# Antibody swaps against a DUF4911 domain-containing protein

Target, a DUF4911 domain-containing protein from Halanaerobiaceae (residues unprefixed): MPDTREVMIKVPRKEIVFIDMLFKAYEGLAMVTVDKKEEGLIILDVTEGTKDDVLGILKNLQEKIPLQIIK

Starting antibody Fv (heavy chain H:, light chain L:, each numbered sequentially): VH: EVQLVESGGGVVQPGGSLRLSCAVSGFTVSNYAMHWVRQAPGKGLDWVSLIRGKGGNTYYADSVKGRFTISRDSSKNSLYLQMNSLRTEDTALYYCAKSTMYYGGGKLKVKAIWGQGTMVTVSS VL: DIQMTQSPSSLSASVGDRVTITCRASQSIYYGLNWYQQKPGKAPKLLIYVADNLQSGVPSRFSGSGSGTDFTLTISSLQPEDFATYYCQQFLSDTYTFGPGTKVDIK

This is the structural model for those sequences.
């Protein structure tokens, strides 16, 4: 049974465009949804096969930008 | 093993047409963003076109819009570039290329794959 | 399209030298920049992705830095196999513009 695969992050407003375009450039990892009501909230819809890759990318990005992985 | 093999280059007069092919092995062409990049003899790299995996949206450099069409055929696992209204400045070695990110060994990694290119010469 | 420039256009250096190549984007591309190396007759080879991440198999003498509009590729101690042309490439937009290249020659 595949669980719902949502990875939620919070980033400064100025970094939203970069996060969106990064996953667009390396497509097939996650579908990006930017929450319009909560500032800086991004939802990454992943698969069982891509979740570890996405988390690894986010961990790497935390060295560069103030990115918080919520769940 | 992942391979990209370009073909279809040749000599053509200005105003002519050519169709380039990129035979893909080791992955399904329609699942990934695929690019054409060209390089004129003695010159730099010039990005030409992109087709995205999901949705199949296409994008082009301004210099080729309206003249070039990128496409793919899942049944042949191939990428194509239809080049119409060719000009002398389109003379170049044309590469197909793909890059993907993945996580392995506790690290973010990229696999970047380029073909060897196919030469297009546009001359009178 | 986002315009990319590189400086210098060419340079001559000796084995062991520290080499610095810069790349500038016409607008902010955040960290959306790759560096490629190309030797004559060969396809380009990715060196650095997302501004400062070293590609697997690339020697640690290569490093990248920068964000926004200004980026740097550094070779800490130039080796004979590093004589090549180096290109930056932005990937922030749907058009993946390359810089014009920097040729590194033996002095």
């Amino acid at each position: 049974m595949p669980d719902t695969r949502e990875v939620m992050i919070k980033v400064p407003r100025k970094e939203i465009v970069f996060i969106d375009m990064l996953f667009k450039a390396y497509e097939g990892l996650a579908m990006v949804t930017v929450d319009k009501k909560e500032e800086g909230l991004i939802i990454l819809d992943v698969t069982e096969g891509t979740k570890d890759d996405v988390l690894g990318i986010l961990k790497n990005l935390q060295e560069k930008i103030p990115l918080q992985i919520i769940k | 093993e992942v391979q990209l093999v370009e073909s279809g280059g040749g000599v053509v007069q200005p105003g002519g047409s050519l169709r380039l092919s990129c035979a893909v092995s080791g992955f399904t062409v329609s699942n990934y963003a695929m690019h054409w990049v060209r390089q004129a003899p003695g010159k730099g790299l010039d990005w030409v076109s992109l087709i995205r995996g999901k949705g199949g949206n296409t994008y082009y450099a301004d210099s080729v819009k309206g003249r070039f069409t990128i496409s793919r055929d899942s049944s042949k696992n191939s990428l194509y570039l239809q080049m119409n209204s060719l000009r002398t400045e389109d003379t170049a070695l044309y590469y197909c290329a793909k890059s993907t990110m993945y996580y392995g060994g506790g690290k973010l990694k990229v696999k970047a794959i380029w073909g060897q290119g196919t030469m297009v010469t546009v001359s009178s | 399209d986002i315009q990319m420039t590189q400086s210098p256009s060419s340079l001559s250096a000796s084995v062991g030298d520290r080499v610095t190549i810069t790349c500038r984007a016409s607008q902010s591309i955040y960290y959306g920049l790759n560096w490629y190396q190309q030797k004559p007759g060969k396809a380009p080879k990715l060196l650095i992705y997302v501004a400062d991440n070293l590609q697997s198999g690339v020697p640690s003498r290569f490093s990248g830095s920068g964000s926004g509009t200004d980026f740097t590729l550094t070779i800490s101690s130039l080796q004979p196999e590093d004589f090549a042309t180096y290109y930056c490439q932005q990937f922030l937009s749907d058009t993946y513009t390359f810089g014009p290249g920097t040729k590194v020659d033996i002095k």

All structures and outcomes here are computed predictions, plausible but unconfirmed by measurement.

## Candidate 1

Problem: If the binder carried H:R52G, would predicted binding get stronger?

Solution: No, it would weaken. Arginine lies against K24 and hydrogen-bonds to its backbone. The glycine version cannot be placed reliably, perhaps because that anchor is gone. The starting design remains the current lead.

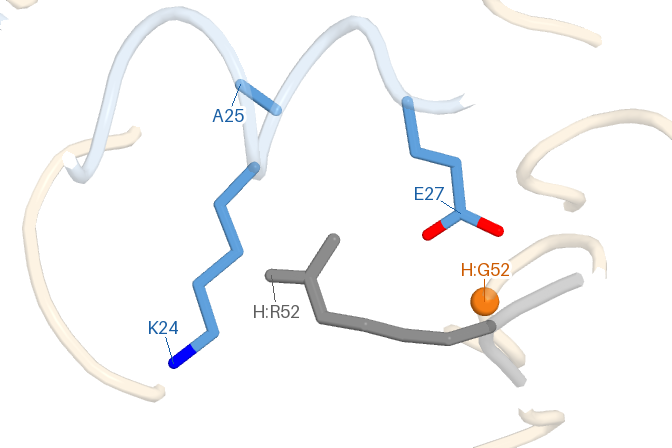
H:R52G overlaid on the earlier pose near K24, A25 and E27, with old side chain gray, new orange and target blue. The close-ups each come from a single predicted structure, whose polar contacts are dashed; the text follows the consensus of the predictions, so the two can differ.

## Candidate 2

Problem: Compared with the current lead, does L:L92E improve binding?

Solution: No, predicted binding is on a par, so leucine stays. Glutamate keeps the M21 contact but loses F18, while L:F91 trades F18 for M21. This position seems to tolerate a charge.

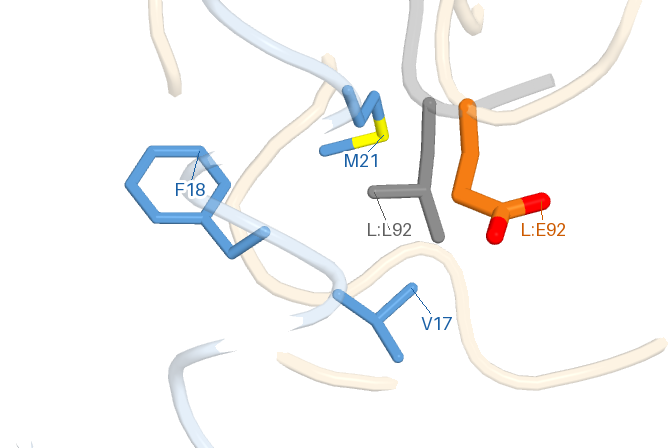
L:L92E beside V17, F18 and M21.

## Candidate 3

Problem: Does L:Y30W weaken or strengthen binding?

Solution: It strengthens predicted binding and is kept. Like tyrosine, tryptophan touches K14, V17 and F18, but it adds hydrogen bonds to E15 and the K14 backbone. These may outweigh the lost contacts of H:A33 with E27 and L:F91 with F18.

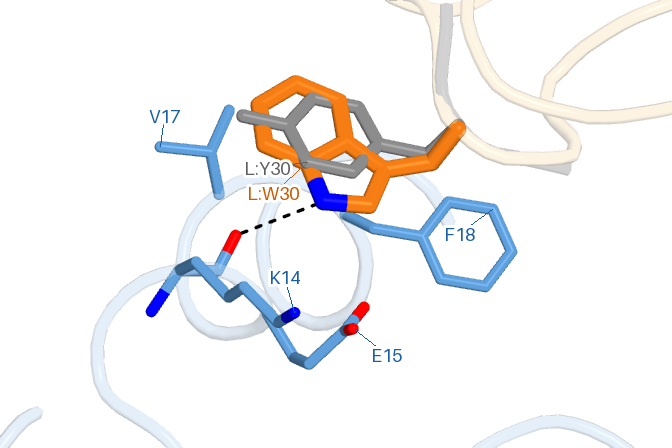
L:Y30W beside K14, E15, V17 and F18.

## Candidate 4

Problem: Is L:Y31M likely to hurt the interaction?

Solution: Yes, it is predicted to hurt. Methionine still meets F18 and K64, but tyrosine's hydrogen bond to the K64 backbone disappears, suggesting that the hydroxyl matters alongside hydrophobic contact.

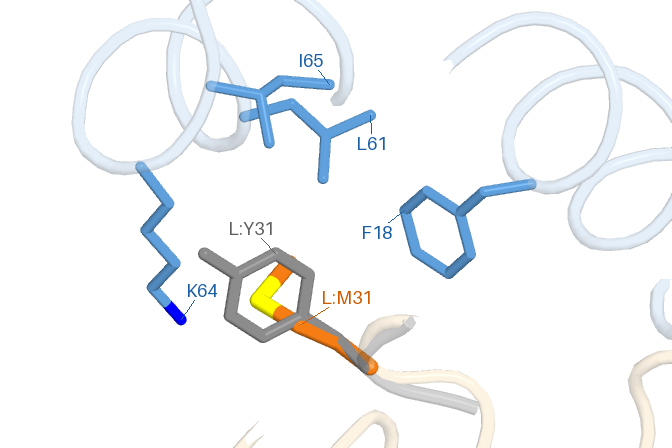
L:Y31M among F18, L61, K64 and I65.

## Candidate 5

Problem: With H:S99A + L:W30Y + L:L92F, would binding get stronger?

Solution: No, it is expected to weaken. H:A99 still touches Y26. L:Y30 keeps F18 and the K14 backbone bond but loses the E15 bond and its packing against K14 and V17. L:F92 loses F18, and H:Y103 loses I57. No single swap can be blamed.

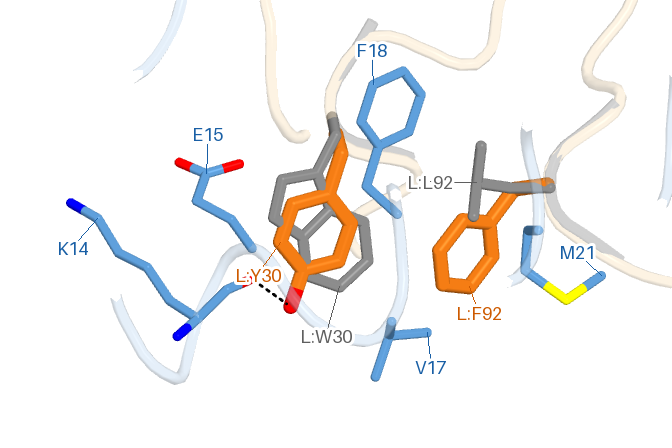
L:W30Y + L:L92F near K14, E15, V17, F18 and M21.

## Candidate 6

Problem: Does the H:G53N version bind better than the current lead?

Solution: No, modelled binding declines. Asparagine preserves the backbone hydrogen bond to E27 and adds packing there, so the contacts don't explain the decline. The loop may need glycine's conformational freedom.

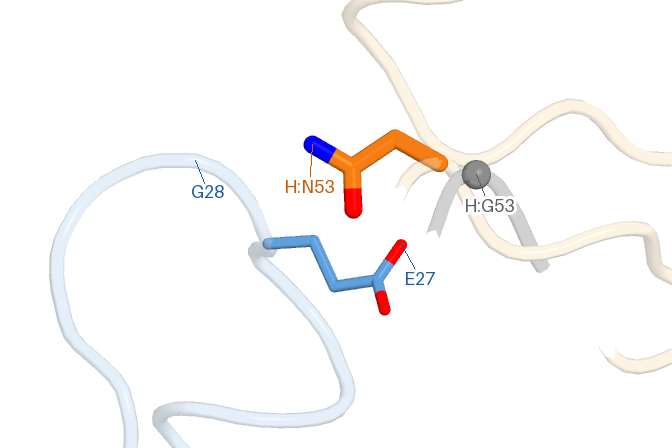
H:G53N beside E27 and G28.

## Candidate 7

Problem: Does L:L92F alone weaken or strengthen binding?

Solution: It weakens predicted binding. Leucine in the current lead touches V17, F18 and M21, whereas phenylalanine misses F18. L:W30 stops packing against K14, and H:Y103 exchanges its I57 contact for a backbone bond to D53. The rigid ring probably fits less well than leucine or flexible glutamate.

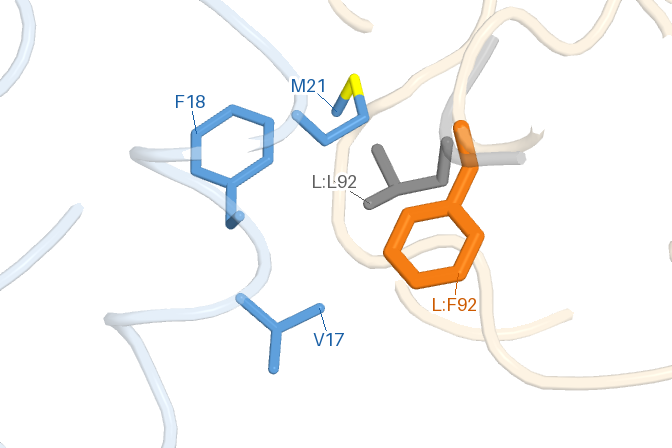
L:L92F beside V17, F18 and M21.

## Candidate 8

Problem: Should we expect H:R52K to hurt the interaction?

Solution: Yes, the prediction is unfavorable. Arginine rests against K24 and bonds to its backbone despite their like charges; lysine only touches E27. Since glycine also fares worse, arginine's reach and hydrogen-bonding guanidinium group appear to matter.

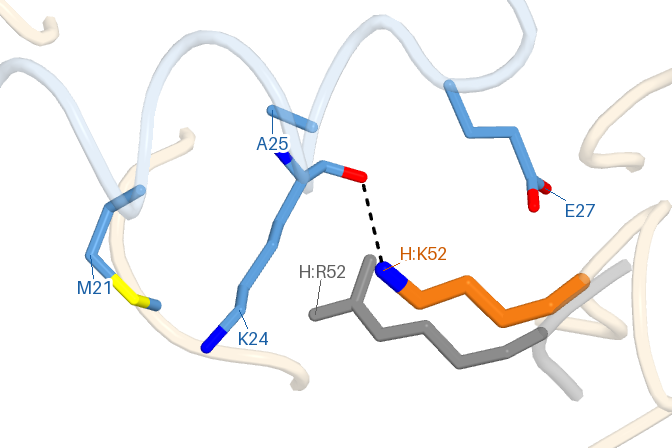
H:R52K near M21, K24, A25 and E27.

## Candidate 9

Problem: If the binder carried H:K54Y, would it bind more strongly?

Solution: No, computed binding would weaken. Both residues touch M31, but the backbone hydrogen bond to E27 is lost, possibly because the ring shifts the loop.

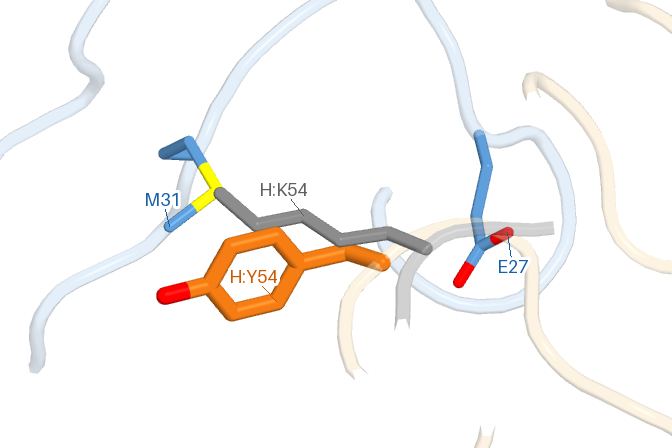
H:K54Y beside E27 and M31.

## Candidate 10

Problem: Does L:G32L improve on the current lead?

Solution: Yes, predicted binding improves, and the swap carries forward. Glycine only grazes F18, while leucine reaches F18, M21 and L22, apparently filling a hydrophobic gap. L:V50 also gains F18. Packing is lost between H:M101 and L22, H:Y103 and I57, and L:W30 and K14, seemingly an affordable cost.

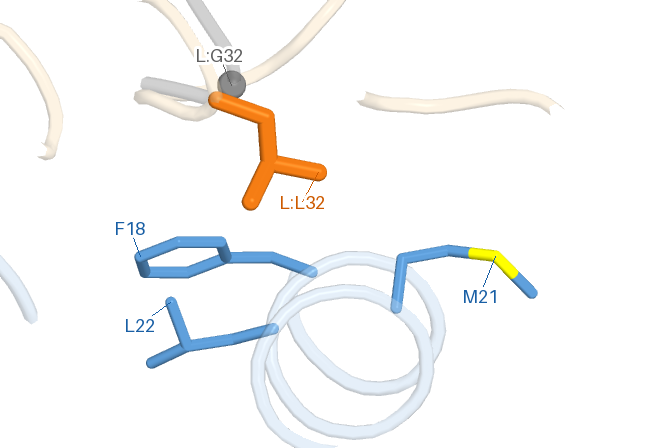
L:G32L beside F18, M21 and L22.

## Candidate 11

Problem: Does H:T100S weaken or strengthen binding?

Solution: It strengthens modelled binding and joins the current lead. Serine keeps threonine's hydroxyl and drops its methyl group. Both merely brush Y26, so the contacts leave the gain unexplained.

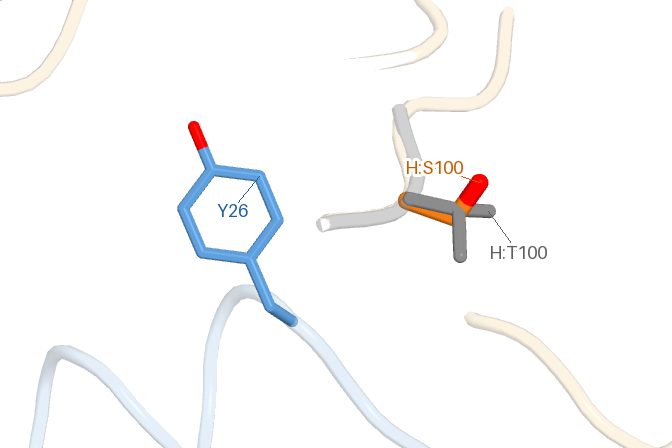
H:T100S near Y26.

## Candidate 12

Problem: Is L:T95V likely to harm the interaction?

Solution: Yes, harm is predicted. Neither residue contacts the target consistently, yet hydrogen bonds vanish between L:Y31 and the K64 backbone and between L:N53 and N60. Replacing a hydroxyl with a methyl presumably acts indirectly.

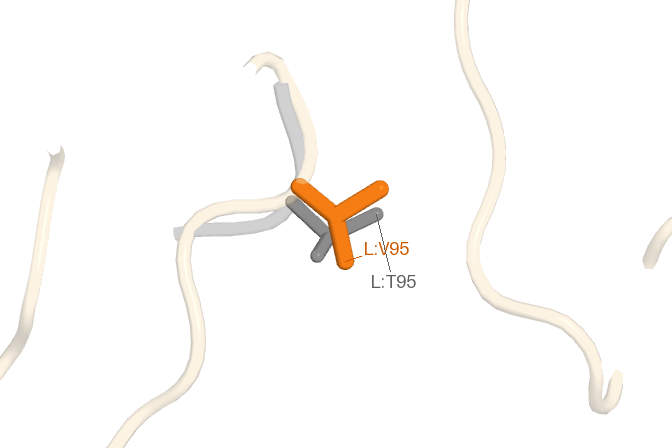
L:T95V, with no target residue close enough to draw.

## Candidate 13

Problem: With H:V110I, would binding get stronger?

Solution: No, predicted binding would weaken greatly. Isoleucine touches Y26 as valine does, and H:M101 regains L22, but L:Y31 and L:N53 again lose their hydrogen bonds. In this setting, the extra bulk may nudge the light chain out of position.

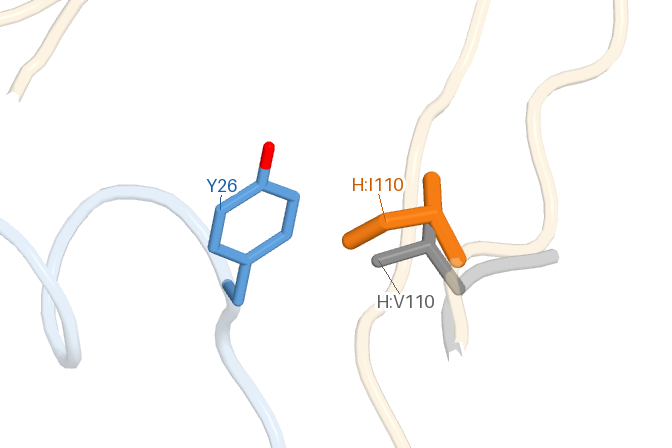
H:V110I beside Y26.

## Candidate 14

Problem: Compared with the current lead, does H:V110I + L:Y49F + L:T95V improve binding?

Solution: Yes, computed binding improves, and all three are kept. H:I110 retains Y26, L:V95 makes no consistent contact, and framework residue L:F49 gives up tyrosine's glancing touch on Y26. The L:Y31 and L:N53 hydrogen bonds survive.

Two of these swaps are unfavorable alone, so context matters. Removing tyrosine's hydroxyl might make room for isoleucine near Y26, but without a test of L:Y49F alone, the credit belongs to the combination.

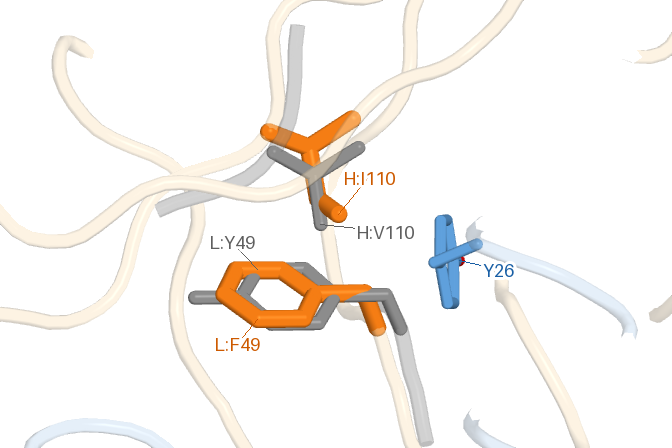
H:V110I + L:Y49F around Y26.

## Candidate 15

Problem: Does H:Y103N weaken or strengthen binding?

Solution: It weakens predicted binding sharply. Asparagine keeps the G56 contact and the backbone bond to D53, adding packing against D53 and a hydrogen bond to the D52 backbone. L:V50 loses K64, but the contacts hardly explain so large a drop.

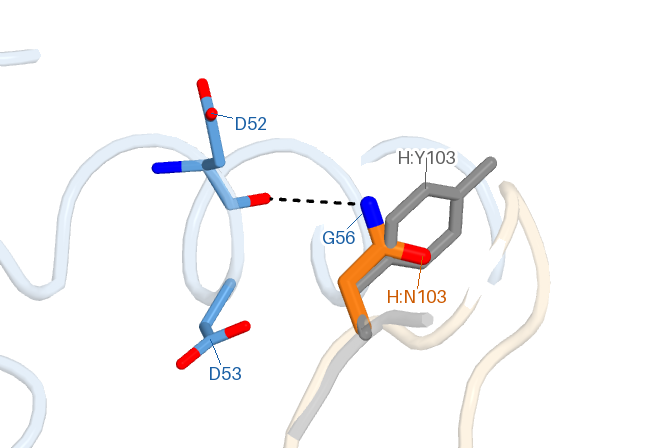
H:Y103N beside D52, D53 and G56.

## Candidate 16

Problem: Is H:Y103R likely to hurt the interaction?

Solution: Yes, it is predicted to hurt badly. Arginine keeps the backbone bond to D53 but lies against D53 instead of G56. L:V50 loses F18 and K64, while H:M101 gains L29. Nearby acidic residues might seem to invite a positive charge, yet both replacements suggest that a flat ring better suits the helix surface at G56.

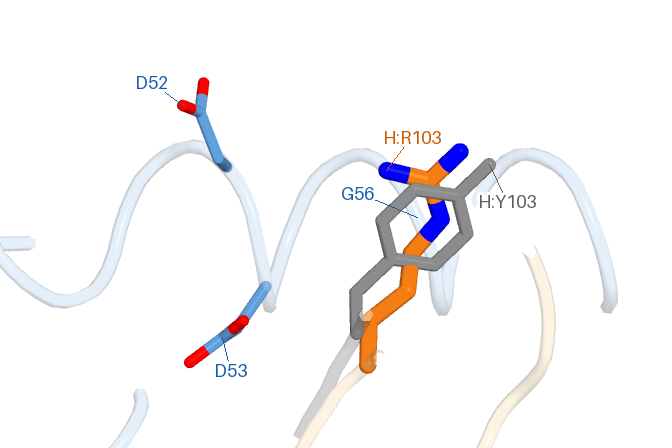
H:Y103R beside D52, D53 and G56.

## What this target wants

The best design is candidate 14, predicted to bind far better than the start. It carries H:T100S + H:V110I + L:Y30W + L:G32L + L:Y49F + L:T95V.

Final sequence: VH: EVQLVESGGGVVQPGGSLRLSCAVSGFTVSNYAMHWVRQAPGKGLDWVSLIRGKGGNTYYADSVKGRFTISRDSSKNSLYLQMNSLRTEDTALYYCAKSSMYYGGGKLKIKAIWGQGTMVTVSS VL: DIQMTQSPSSLSASVGDRVTITCRASQSIWYLLNWYQQKPGKAPKLLIFVADNLQSGVPSRFSGSGSGTDFTLTISSLQPEDFATYYCQQFLSDVYTFGPGTKVDIK

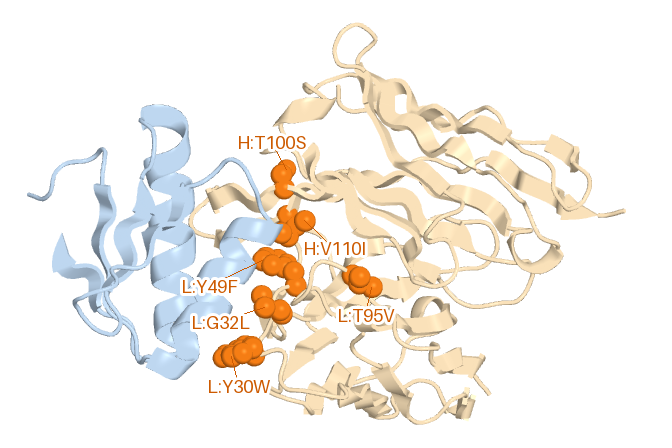
The whole final complex, with target pale blue, binder pale orange and side chains that differ from the start as orange spheres.

The predictions favor hydrophobic cover over the target's helical V17, F18, M21 and L22. That means a large ring at L:W30, an aliphatic filler at L:L32, and support from L:V50 and L:L92. Nearby, H:M101, H:I110 and L:F91 surround Y26, H:L108 meets I57 and N60, and aromatic H:Y103 covers G56.

Around this patch, they favor well-placed polar groups: H:R52 bonding to the K24 backbone, L:Y31 to the K64 backbone, and L:N53 to N60. The backbones of H:A33 and H:G53 hold E27, while acidic L:D52 and L:D94 form salt bridges with K64 and K24, respectively. Serine is preferred to threonine at H:100.

The predictions disfavor glycine or lysine at H:52, asparagine at H:53, tyrosine at H:54, methionine at L:31, phenylalanine at L:92, and especially asparagine or arginine at H:103. Avoid H:V110I or L:T95V singly; they are favored here only together with L:Y49F.